Mutating a minibinder against a bacterial nucleotidyltransferase

The target, a bacterial nucleotidyltransferase or possibly one domain of it: MPAQEIAAFCRRHGVARLALFGSILRDDFGPESDVDVFVEFHPYVRHSPLDLGGMRVELRQLLGRQAGLETLEDLCDQVVQEAKTLCAA

The starting binder: MSRAARILARLAEGFEKTSDPEHKFLILEIMVTAARESPRYMRQIMMLAARKMGEEGLRKLLERLRRRGFSEEELKRLEEMFRSIKASN

Predicted structure:
């Protein structure tokens, strides 16, 4: 785990907290396993879809493997949107 | 399954699989924060928490949530939910 590089990544992108999850936490994690990364940004920090894509590329390089990126802001939005998704379709 | 449900399920797996107590609390804090507006997801998360921790764990979780700005009313509801789940076992 490149702790200093992860810390620098967080500073560059306004990431307040970062957690690894998914297959990295399982006994069958290996050289070909993907890593899921969860981030929470500092308040009022905003990122475009292009910024998020760039962050994924950086994470792949830092971690040496494919990396998924999820954000707390998107998850919160998805939970709220799910409650609002009604028959008006 | 919805995107919110898929992400929350992966976080729940991470919570169950990690052996690092600080990592467990970080993941749990993320899930509770994301489910703040969904009583259904919140109950599922609190059922998971109640299965894996006792009163000391609950106290630590509530303190983390207080730091994130959960109101005392919200914390009391979570506390009651957790204890109700424990009592039903």
């Amino acid at each position: 785990m490149p702790a200093q590089e992860i810390a620098a990544f967080c500073r560059r992108h306004g990431v307040a907290r970062l957690a690894l999850f998914g297959s990295i936490l399982r006994d069958d994690f290996g050289p070909e396993s993907d890593v899921d990364v969860f981030v929470e940004f500092h308040p009022y920090v905003r990122h475009s879809p292009l910024d998020l894509g760039g962050m994924r590329v950086e994470l792949r390089q830092l971690l040496g493997r494919q990396a998924g990126l999820e954000t707390l802001e998107d998850l919160c939005d998805q939970v709220v949107q799910e409650a609002k998704t009604l028959c008006a379709a | 399954m919805s995107r919110a449900a898929r992400i929350l399920a992966r976080l729940a797996e991470g919570f169950e699989k990690t052996s690092d107590p600080e990592h467990k609390f970080l993941i749990l804090e993320i899930m509770v924060t994301a489910a703040r507006e969904s009583p259904r997801y919140m109950r599922q998360i609190m059922m998971l928490a109640a299965r894996k921790m006792g009163e000391e764990g609950l106290r630590k979780l509530l303190e983390r949530l207080r730091r994130r700005g959960f109101s005392e009313e919200e914390l009391k509801r979570l506390e009651e939910m957790f204890r109700s789940i424990k009592a039903s076992n």

Nothing here was measured in an experiment; all structures and effects on binding are computational predictions.

Mutant 1. The starting design is the reference. This mutant has glutamine in place of Glu37, a binder loop residue that rests against the target's Val80. In silico, the mutation should leave affinity about the same, so the reference stands. Gln37 also touches Val80, which suggests that this nonpolar contact does not need the negative charge.

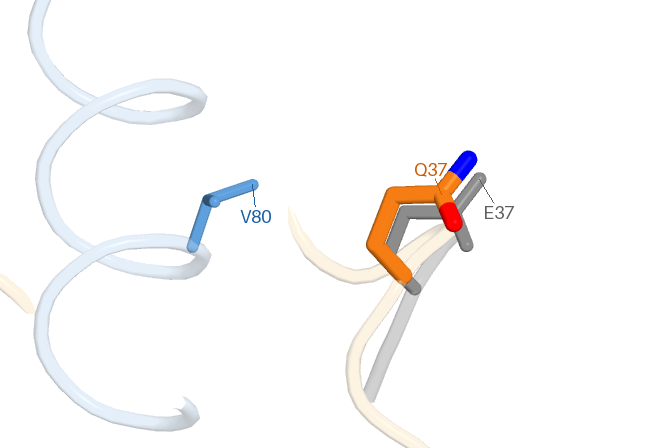
Glutamine in place of Glu37 beside the target's Val80, with the old side chain gray, the new one orange and the target blue. Dashes in these pictures mark polar contacts in a single prediction; only those that persist from model to model count as bonds in the text.

Mutant 2. The binder takes tryptophan in place of Arg3 and isoleucine in place of His23. Arg3, in helix 1, forms salt bridges with the target's Glu70 and Asp74 and touches Gln78; His23, in helix 2, hydrogen-bonds to the target's Leu20 backbone and leans on Leu25. The pair is predicted to strongly disfavor binding and is dropped. Trp3 lies against the target's Glu70, Asp74, Leu75 and Gln78 but offers no charge, and Ile23 has no lasting contact. The binder's Arg10 also loses the target's Glu70, and its Leu11 loses Phe38. Lost polar pairings probably matter, though neither mutation can be blamed separately.

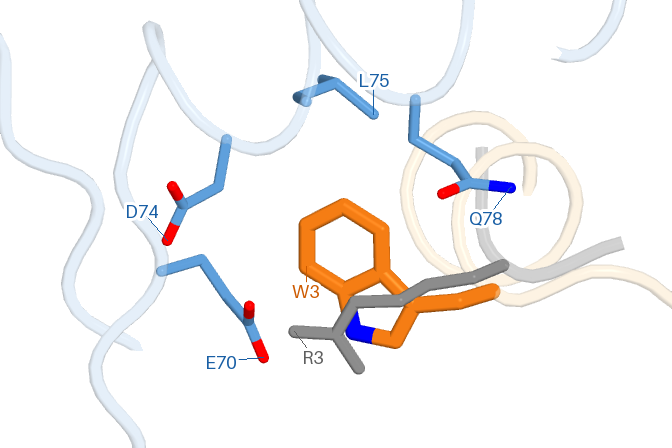
Tryptophan in place of Arg3, with the target's Glu70, Asp74, Leu75 and Gln78.

Mutant 3. Helix 2 of the binder has methionine in place of Ile27, which only grazes the target's Leu25. With this mutation, predicted affinity holds, and the reference stays. Met27 reaches the target's Phe21 and the binder's Leu26 gains the target's Arg17, but the binder's Thr18 loses Leu25. The gains and the loss may cancel.

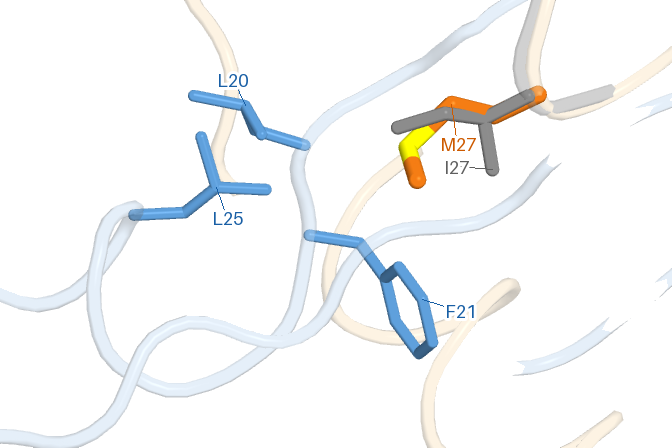
Methionine in place of Ile27, with the target's Leu20, Phe21 and Leu25.

Mutant 4. The binder has arginine in place of Glu37, the loop residue on the target's Val80. Compared with the reference, its modelled binding is judged equivalent, and it is not adopted. Arg37 keeps the Val80 contact. Negative, neutral and positive side chains all serve here, perhaps because each has a hydrocarbon stem to lay against valine.

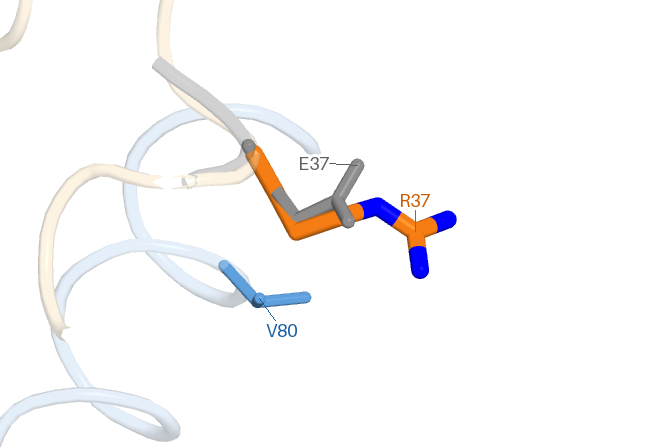
Arginine in place of Glu37, with the target's Val80.

Mutant 5. Helix 1 of the binder has glutamate in place of Leu11, which nestles against the target's Phe21 and Phe38. In silico, this should lower affinity sharply, and it is discarded. The binder can no longer be placed with confidence, so its new contacts are unknown. A carboxylate against two aromatic rings would probably give up water without finding a partner.

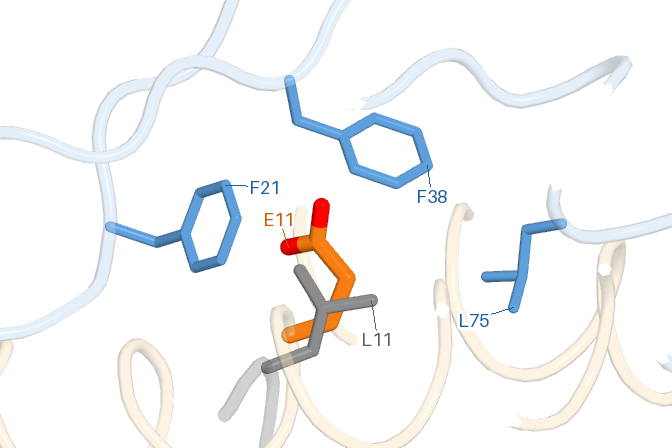
Glutamate in place of Leu11, laid onto the reference's pose, with the target's Phe21, Phe38 and Leu75.

Mutant 6. Helix 1 of the binder takes leucine in place of Arg10 and aspartate in place of Glu13. Arg10 lies on the target's Phe21 and forms salt bridges with Asp36 and Glu70, while Glu13 touches and pairs with the target's Arg26. Together the mutations disfavor binding in the model and are not kept. Leu10 retains Phe21 but cannot pair with the acids, and Asp13 hardly reaches Arg26. The missing salt bridges are a likely cause, with each mutation's share unresolved.

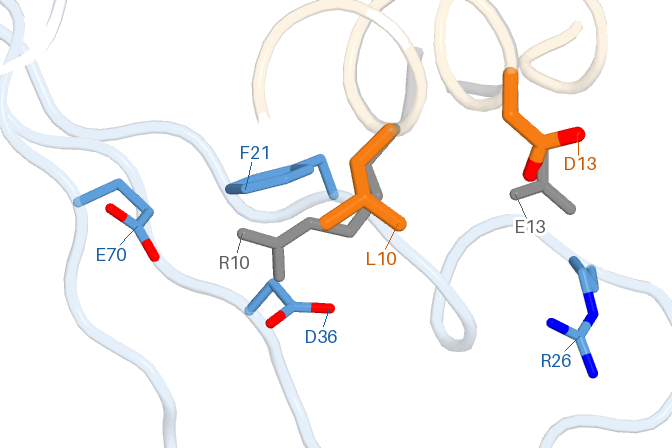
Leucine in place of Arg10 and aspartate in place of Glu13, with the target's Phe21, Arg26, Asp36 and Glu70.

Mutant 7. The binder has asparagine in place of Ala4, which sits in helix 1 against the target's Gln78 and Val79. As a result, predicted affinity falls steeply, and the reference stays. No reliable bound arrangement emerges. Alanine's methyl group probably fits where the helices approach closely, leaving little room for a larger, polar amide.

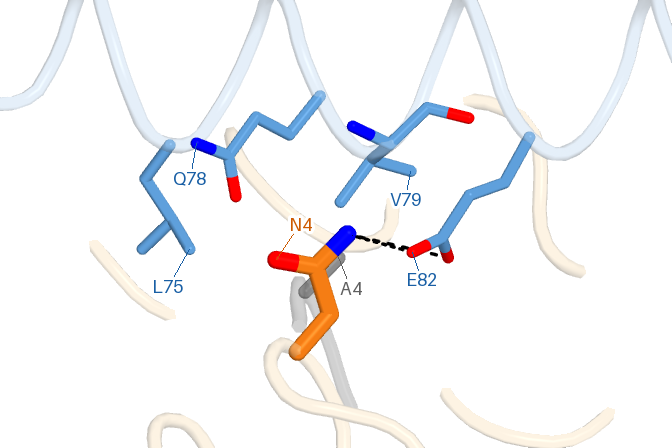
Asparagine in place of Ala4, with the target's Leu75, Gln78, Val79 and Glu82.

Mutant 8. Helix 1 of the binder has isoleucine in place of Gly14, which just brushes the target's Leu25. Against the reference, its computed binding is judged far worse, and it is set aside. The model finds no convincing way to dock it. A residue with little contact can still matter: glycine may leave space that a branched side chain would block.

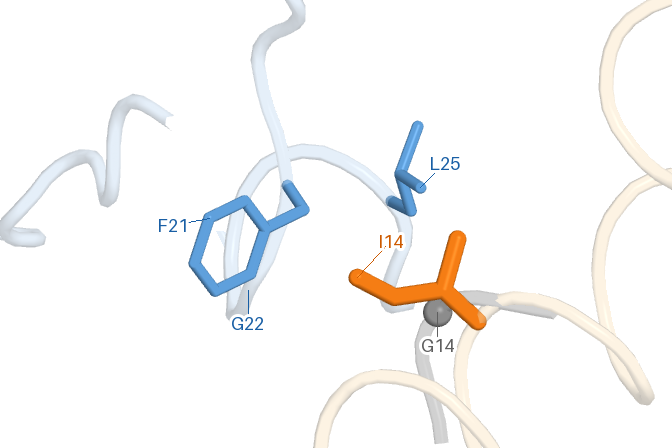
Isoleucine in place of Gly14, with the target's Phe21, Gly22 and Leu25.

Mutant 9. Helix 2 of the binder has glutamate in place of Ile30, which presses on the target's Phe38. In silico, this should greatly lower affinity, so it is dropped. The binder's placement becomes uncertain. As at its position 11, the likely trouble is replacing a nonpolar partner of an aromatic ring with a group that prefers water.

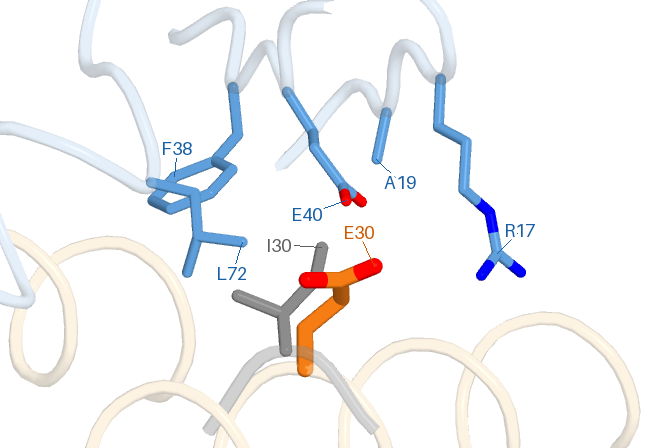
Glutamate in place of Ile30, laid onto the reference's pose, with the target's Arg17, Ala19, Phe38, Glu40 and Leu72.

Mutant 10. The binder takes glutamine in place of Arg3 and asparagine in place of Ala4. The arginine pairs with the target's Glu70 and Asp74, both residues touch Gln78, and the alanine also meets Val79. These mutations are predicted to heavily disfavor binding and are not kept. There is no trustworthy complex to inspect. Asn4 alone has a similar effect, so this mutant says little about Gln3.

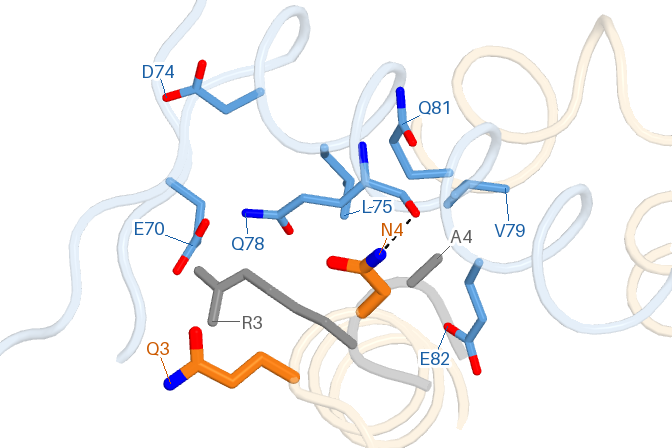
Glutamine in place of Arg3 and asparagine in place of Ala4, with target residues including Glu70, Asp74, Gln78 and Val79.

Mutant 11. The binder has proline in place of Ile27, the helix 2 residue grazing the target's Leu25. Predicted affinity decreases as a result, and the reference stands. Pro27 makes no steady contact. The binder's Ile7 gains the target's Phe38, but its Arg10, Lys17 and His23 lose their respective holds on the target's Phe21, Leu25 and Leu20 backbone. Proline lacks the amide hydrogen a helix needs, so a distortion may spread to nearby contacts.

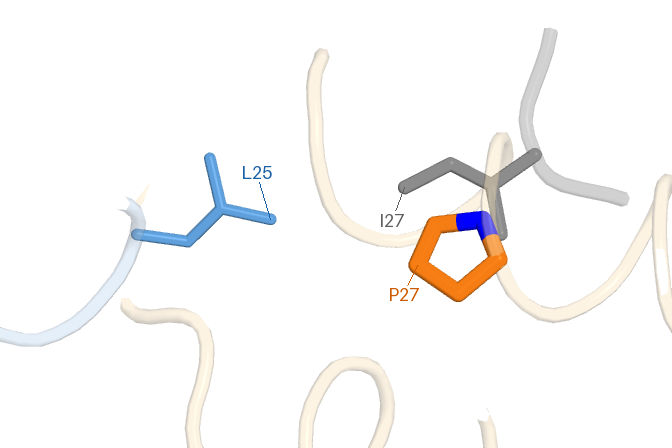
Proline in place of Ile27, with the target's Leu25.

Mutant 12. Helix 2 of the binder has aspartate in place of Ala34, which sits against the target's Leu75. Set beside the reference, its predicted binding is judged much worse, and it is discarded. No dependable binding mode is found. Aspartate brings both bulk and charge to what appears to be a snug, nonpolar spot.

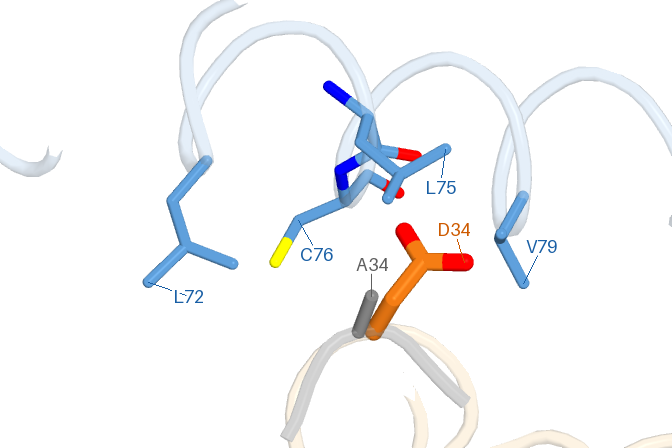
Aspartate in place of Ala34, laid onto the reference's pose, with the target's Leu72, Leu75, Cys76 and Val79.

Mutant 13. The binder takes valine in place of Leu11 and phenylalanine in place of Glu29. Leu11 contacts the target's Phe21 and Phe38, and Glu29, in helix 2, forms a salt bridge with the target's Arg17. In silico, the pair should lower affinity severely, and neither is kept. The complex is too uncertain to read. Valine may be too short to reach the rings, and phenylalanine cannot form the salt bridge; either or both could be responsible.

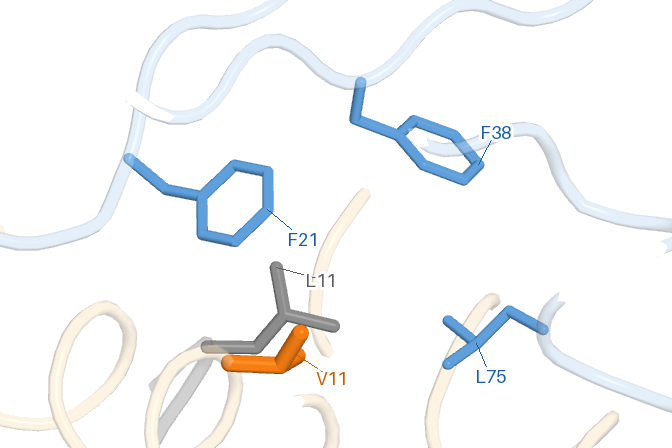
Valine in place of Leu11, with the target's Phe21, Phe38 and Leu75.

Mutant 14. The binder has glutamine in place of Ile30, its helix 2 contact with the target's Phe38. The mutation strongly disfavors binding in the model, so the reference stays. Again the binder has no confident placement. Since neutral glutamine fares like glutamate, charge alone is not the explanation; the site probably needs isoleucine's nonpolar surface or shape.

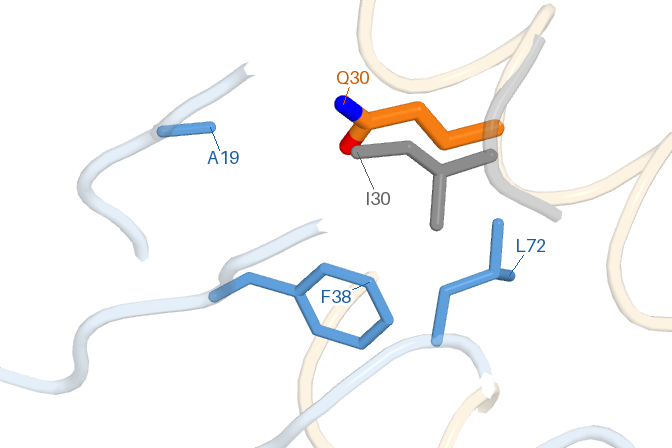
Glutamine in place of Ile30, laid onto the reference's pose, with the target's Ala19, Phe38 and Leu72.

Mutant 15. The binder takes lysine in place of Arg10 and histidine in place of Tyr41. Arg10 touches the target's Phe21 and bridges Asp36 and Glu70; Tyr41, in helix 3, lies on the target's Val79 and Glu82 and hydrogen-bonds to the latter. With both mutations, expected affinity decreases, and they are dropped. Lys10 keeps Phe21 and Asp36 but loses Glu70. His41 keeps Val79 and the hydrogen bond but no longer packs against Glu82, and the binder's Thr18 leaves the target's Leu25. Each substitute does only part of the original's job, and either may account for the decline.

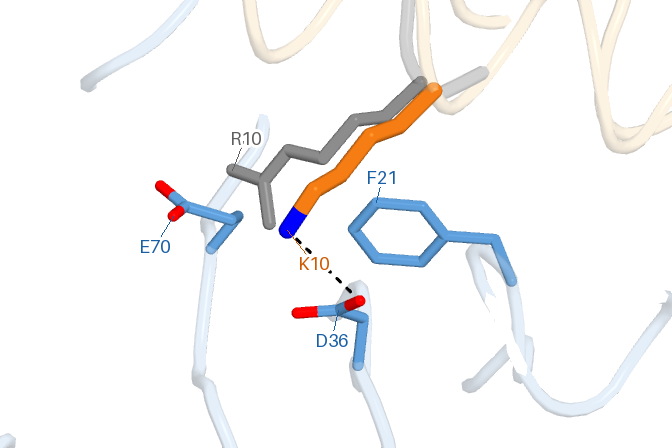
Lysine in place of Arg10, with the target's Phe21, Asp36 and Glu70.

Mutant 16. Helix 2 of the binder has tyrosine in place of Leu26, which touches Ala19 on a target strand. Compared with the reference, its predicted binding is judged better, and it becomes the new reference. Tyr26 keeps Ala19, lies against the target's Arg17 and hydrogen-bonds to Glu40. The binder's Glu22 replaces its Glu29 as Arg17's salt-bridge partner, and its Arg68 no longer sits near that like charge, though its Thr18 loses the target's Leu25. A ring tipped with a hydroxyl seems well suited to this partly nonpolar, partly charged surface.

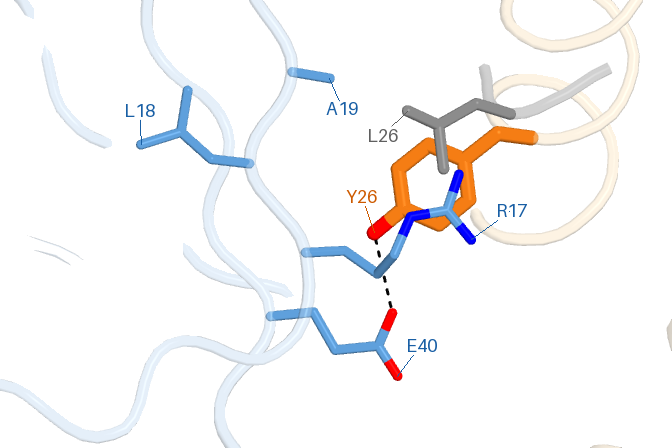
Tyrosine in place of Leu26, with the target's Arg17, Leu18, Ala19 and Glu40.

Mutant 17. The binder, now carrying Tyr26, takes isoleucine in place of Ala34 and tyrosine in place of Arg68. Ala34 touches the target's Leu75, and Arg68, in helix 4, forms a salt bridge with the target's Glu40. In silico, the pair should lower affinity substantially, and it is discarded. No credible docked structure results. Crowding at position 34 would fit both this mutant and the aspartate one, but removing the salt bridge could also be responsible.

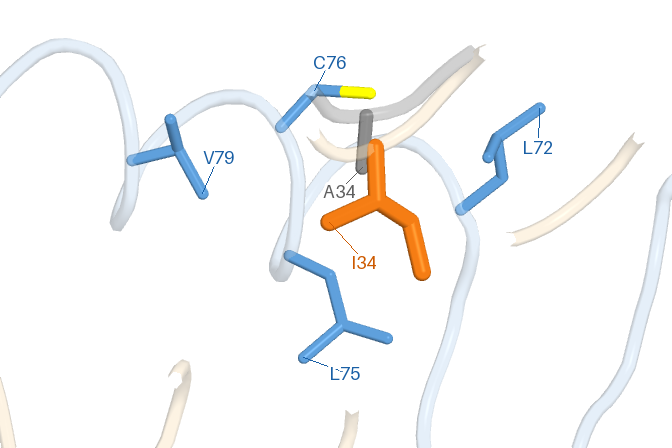
Isoleucine in place of Ala34, with the target's Leu72, Leu75, Cys76 and Val79.

Mutant 18. The binder takes aspartate in place of Glu13 and leucine in place of Ile27. In the current reference, Glu13 only skims the target's Arg26, and Ile27 has no stable target contact. Together the mutations are predicted to favor binding, and both enter the reference. Asp13 forms a salt bridge with Arg26, and Leu27 lightly touches the target's Ala19, Leu20, Phe21 and Leu25. The binder's Lys17 gains Arg26, while its Arg3 loses the target's Gln78. The salt bridge may help, but neither mutation is tested alone. Asp13 makes no such bridge in mutant 6, so its surroundings seem to matter.

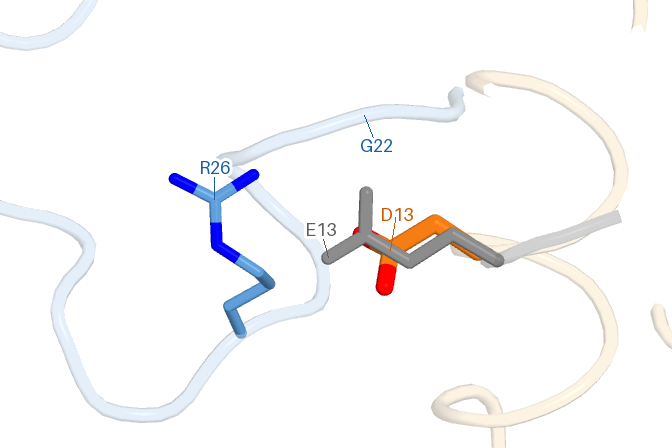
Aspartate in place of Glu13, with the target's Gly22 and Arg26.

Mutant 19. Helix 1 of the binder has glycine in place of Lys17, which lies against the target's Leu25 and Arg26. As a result, predicted affinity increases, and the mutation is kept. Gly17 scarcely touches Leu25, but the binder's Arg10 gains a backbone-to-backbone hydrogen bond with the target's Gly22, and its Asp13 now rests on that glycine too. Removing a long, positive side chain beside Arg26 may let the helix settle closer to the target's loop.

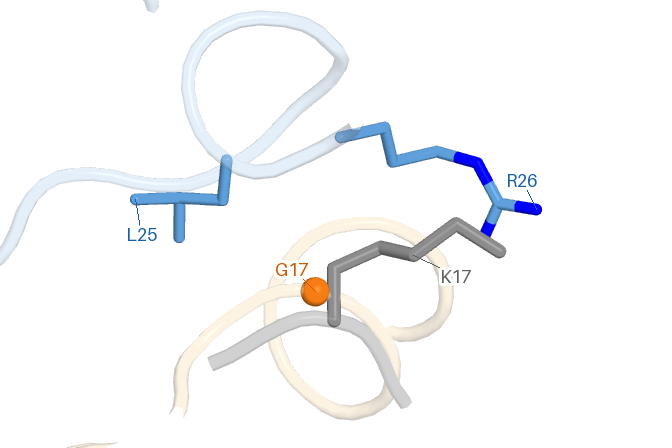
Glycine in place of Lys17, with the target's Leu25 and Arg26.

Mutant 19 is the best design overall. It carries Asp13, Gly17, Tyr26 and Leu27, and is predicted to bind far better than the starting design, with a confidently modelled interface.

The final binder: MSRAARILARLADGFEGTSDPEHKFYLLEIMVTAARESPRYMRQIMMLAARKMGEEGLRKLLERLRRRGFSEEELKRLEEMFRSIKASN

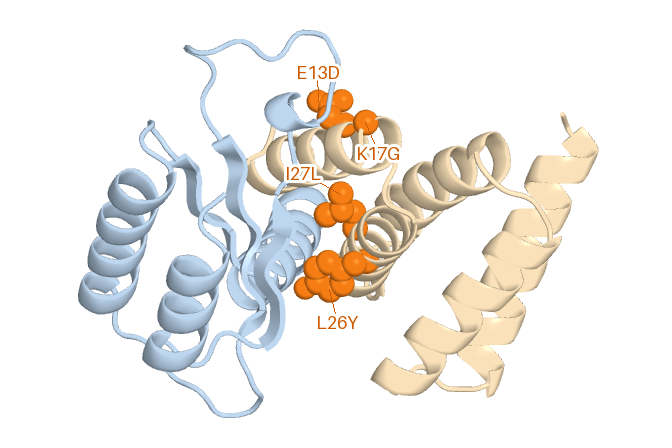
The whole final complex, with the target pale blue, the binder pale orange and the side chains that differ from the start as orange spheres.

The predictions favor a binder that covers the target's Phe21, Phe38 and Leu75 with nonpolar side chains. The binder's Leu11 and Ile30 appear central, with Ile7, Leu8 and Leu27 also packing there. Small residues are favored at binder positions 4, 14 and 34, facing the target's Gln78 and Val79, its Leu25, and its Leu75, respectively. Glycine also does better than lysine at binder position 17.

Around this core, the predictions favor matched polar partners. The final binder sets Arg3 against the target's Glu70 and Asp74, Arg10 against Asp36, Asp13 against Arg26, Glu22 against Arg17 and Arg68 against Glu40. Its His23 hydrogen-bonds to the target's Leu20 backbone, and its Tyr41 to Glu82. None of these is tested singly. The clearest polar gain is the binder's Tyr26, which combines packing on the target's Arg17 and Ala19 with a hydrogen bond to Glu40. Binder position 37 accepts glutamate, glutamine or arginine alike.

The predictions argue against charged or polar groups facing the two phenylalanines, larger side chains at the close-fitting alanines and Gly14, and proline at binder position 27.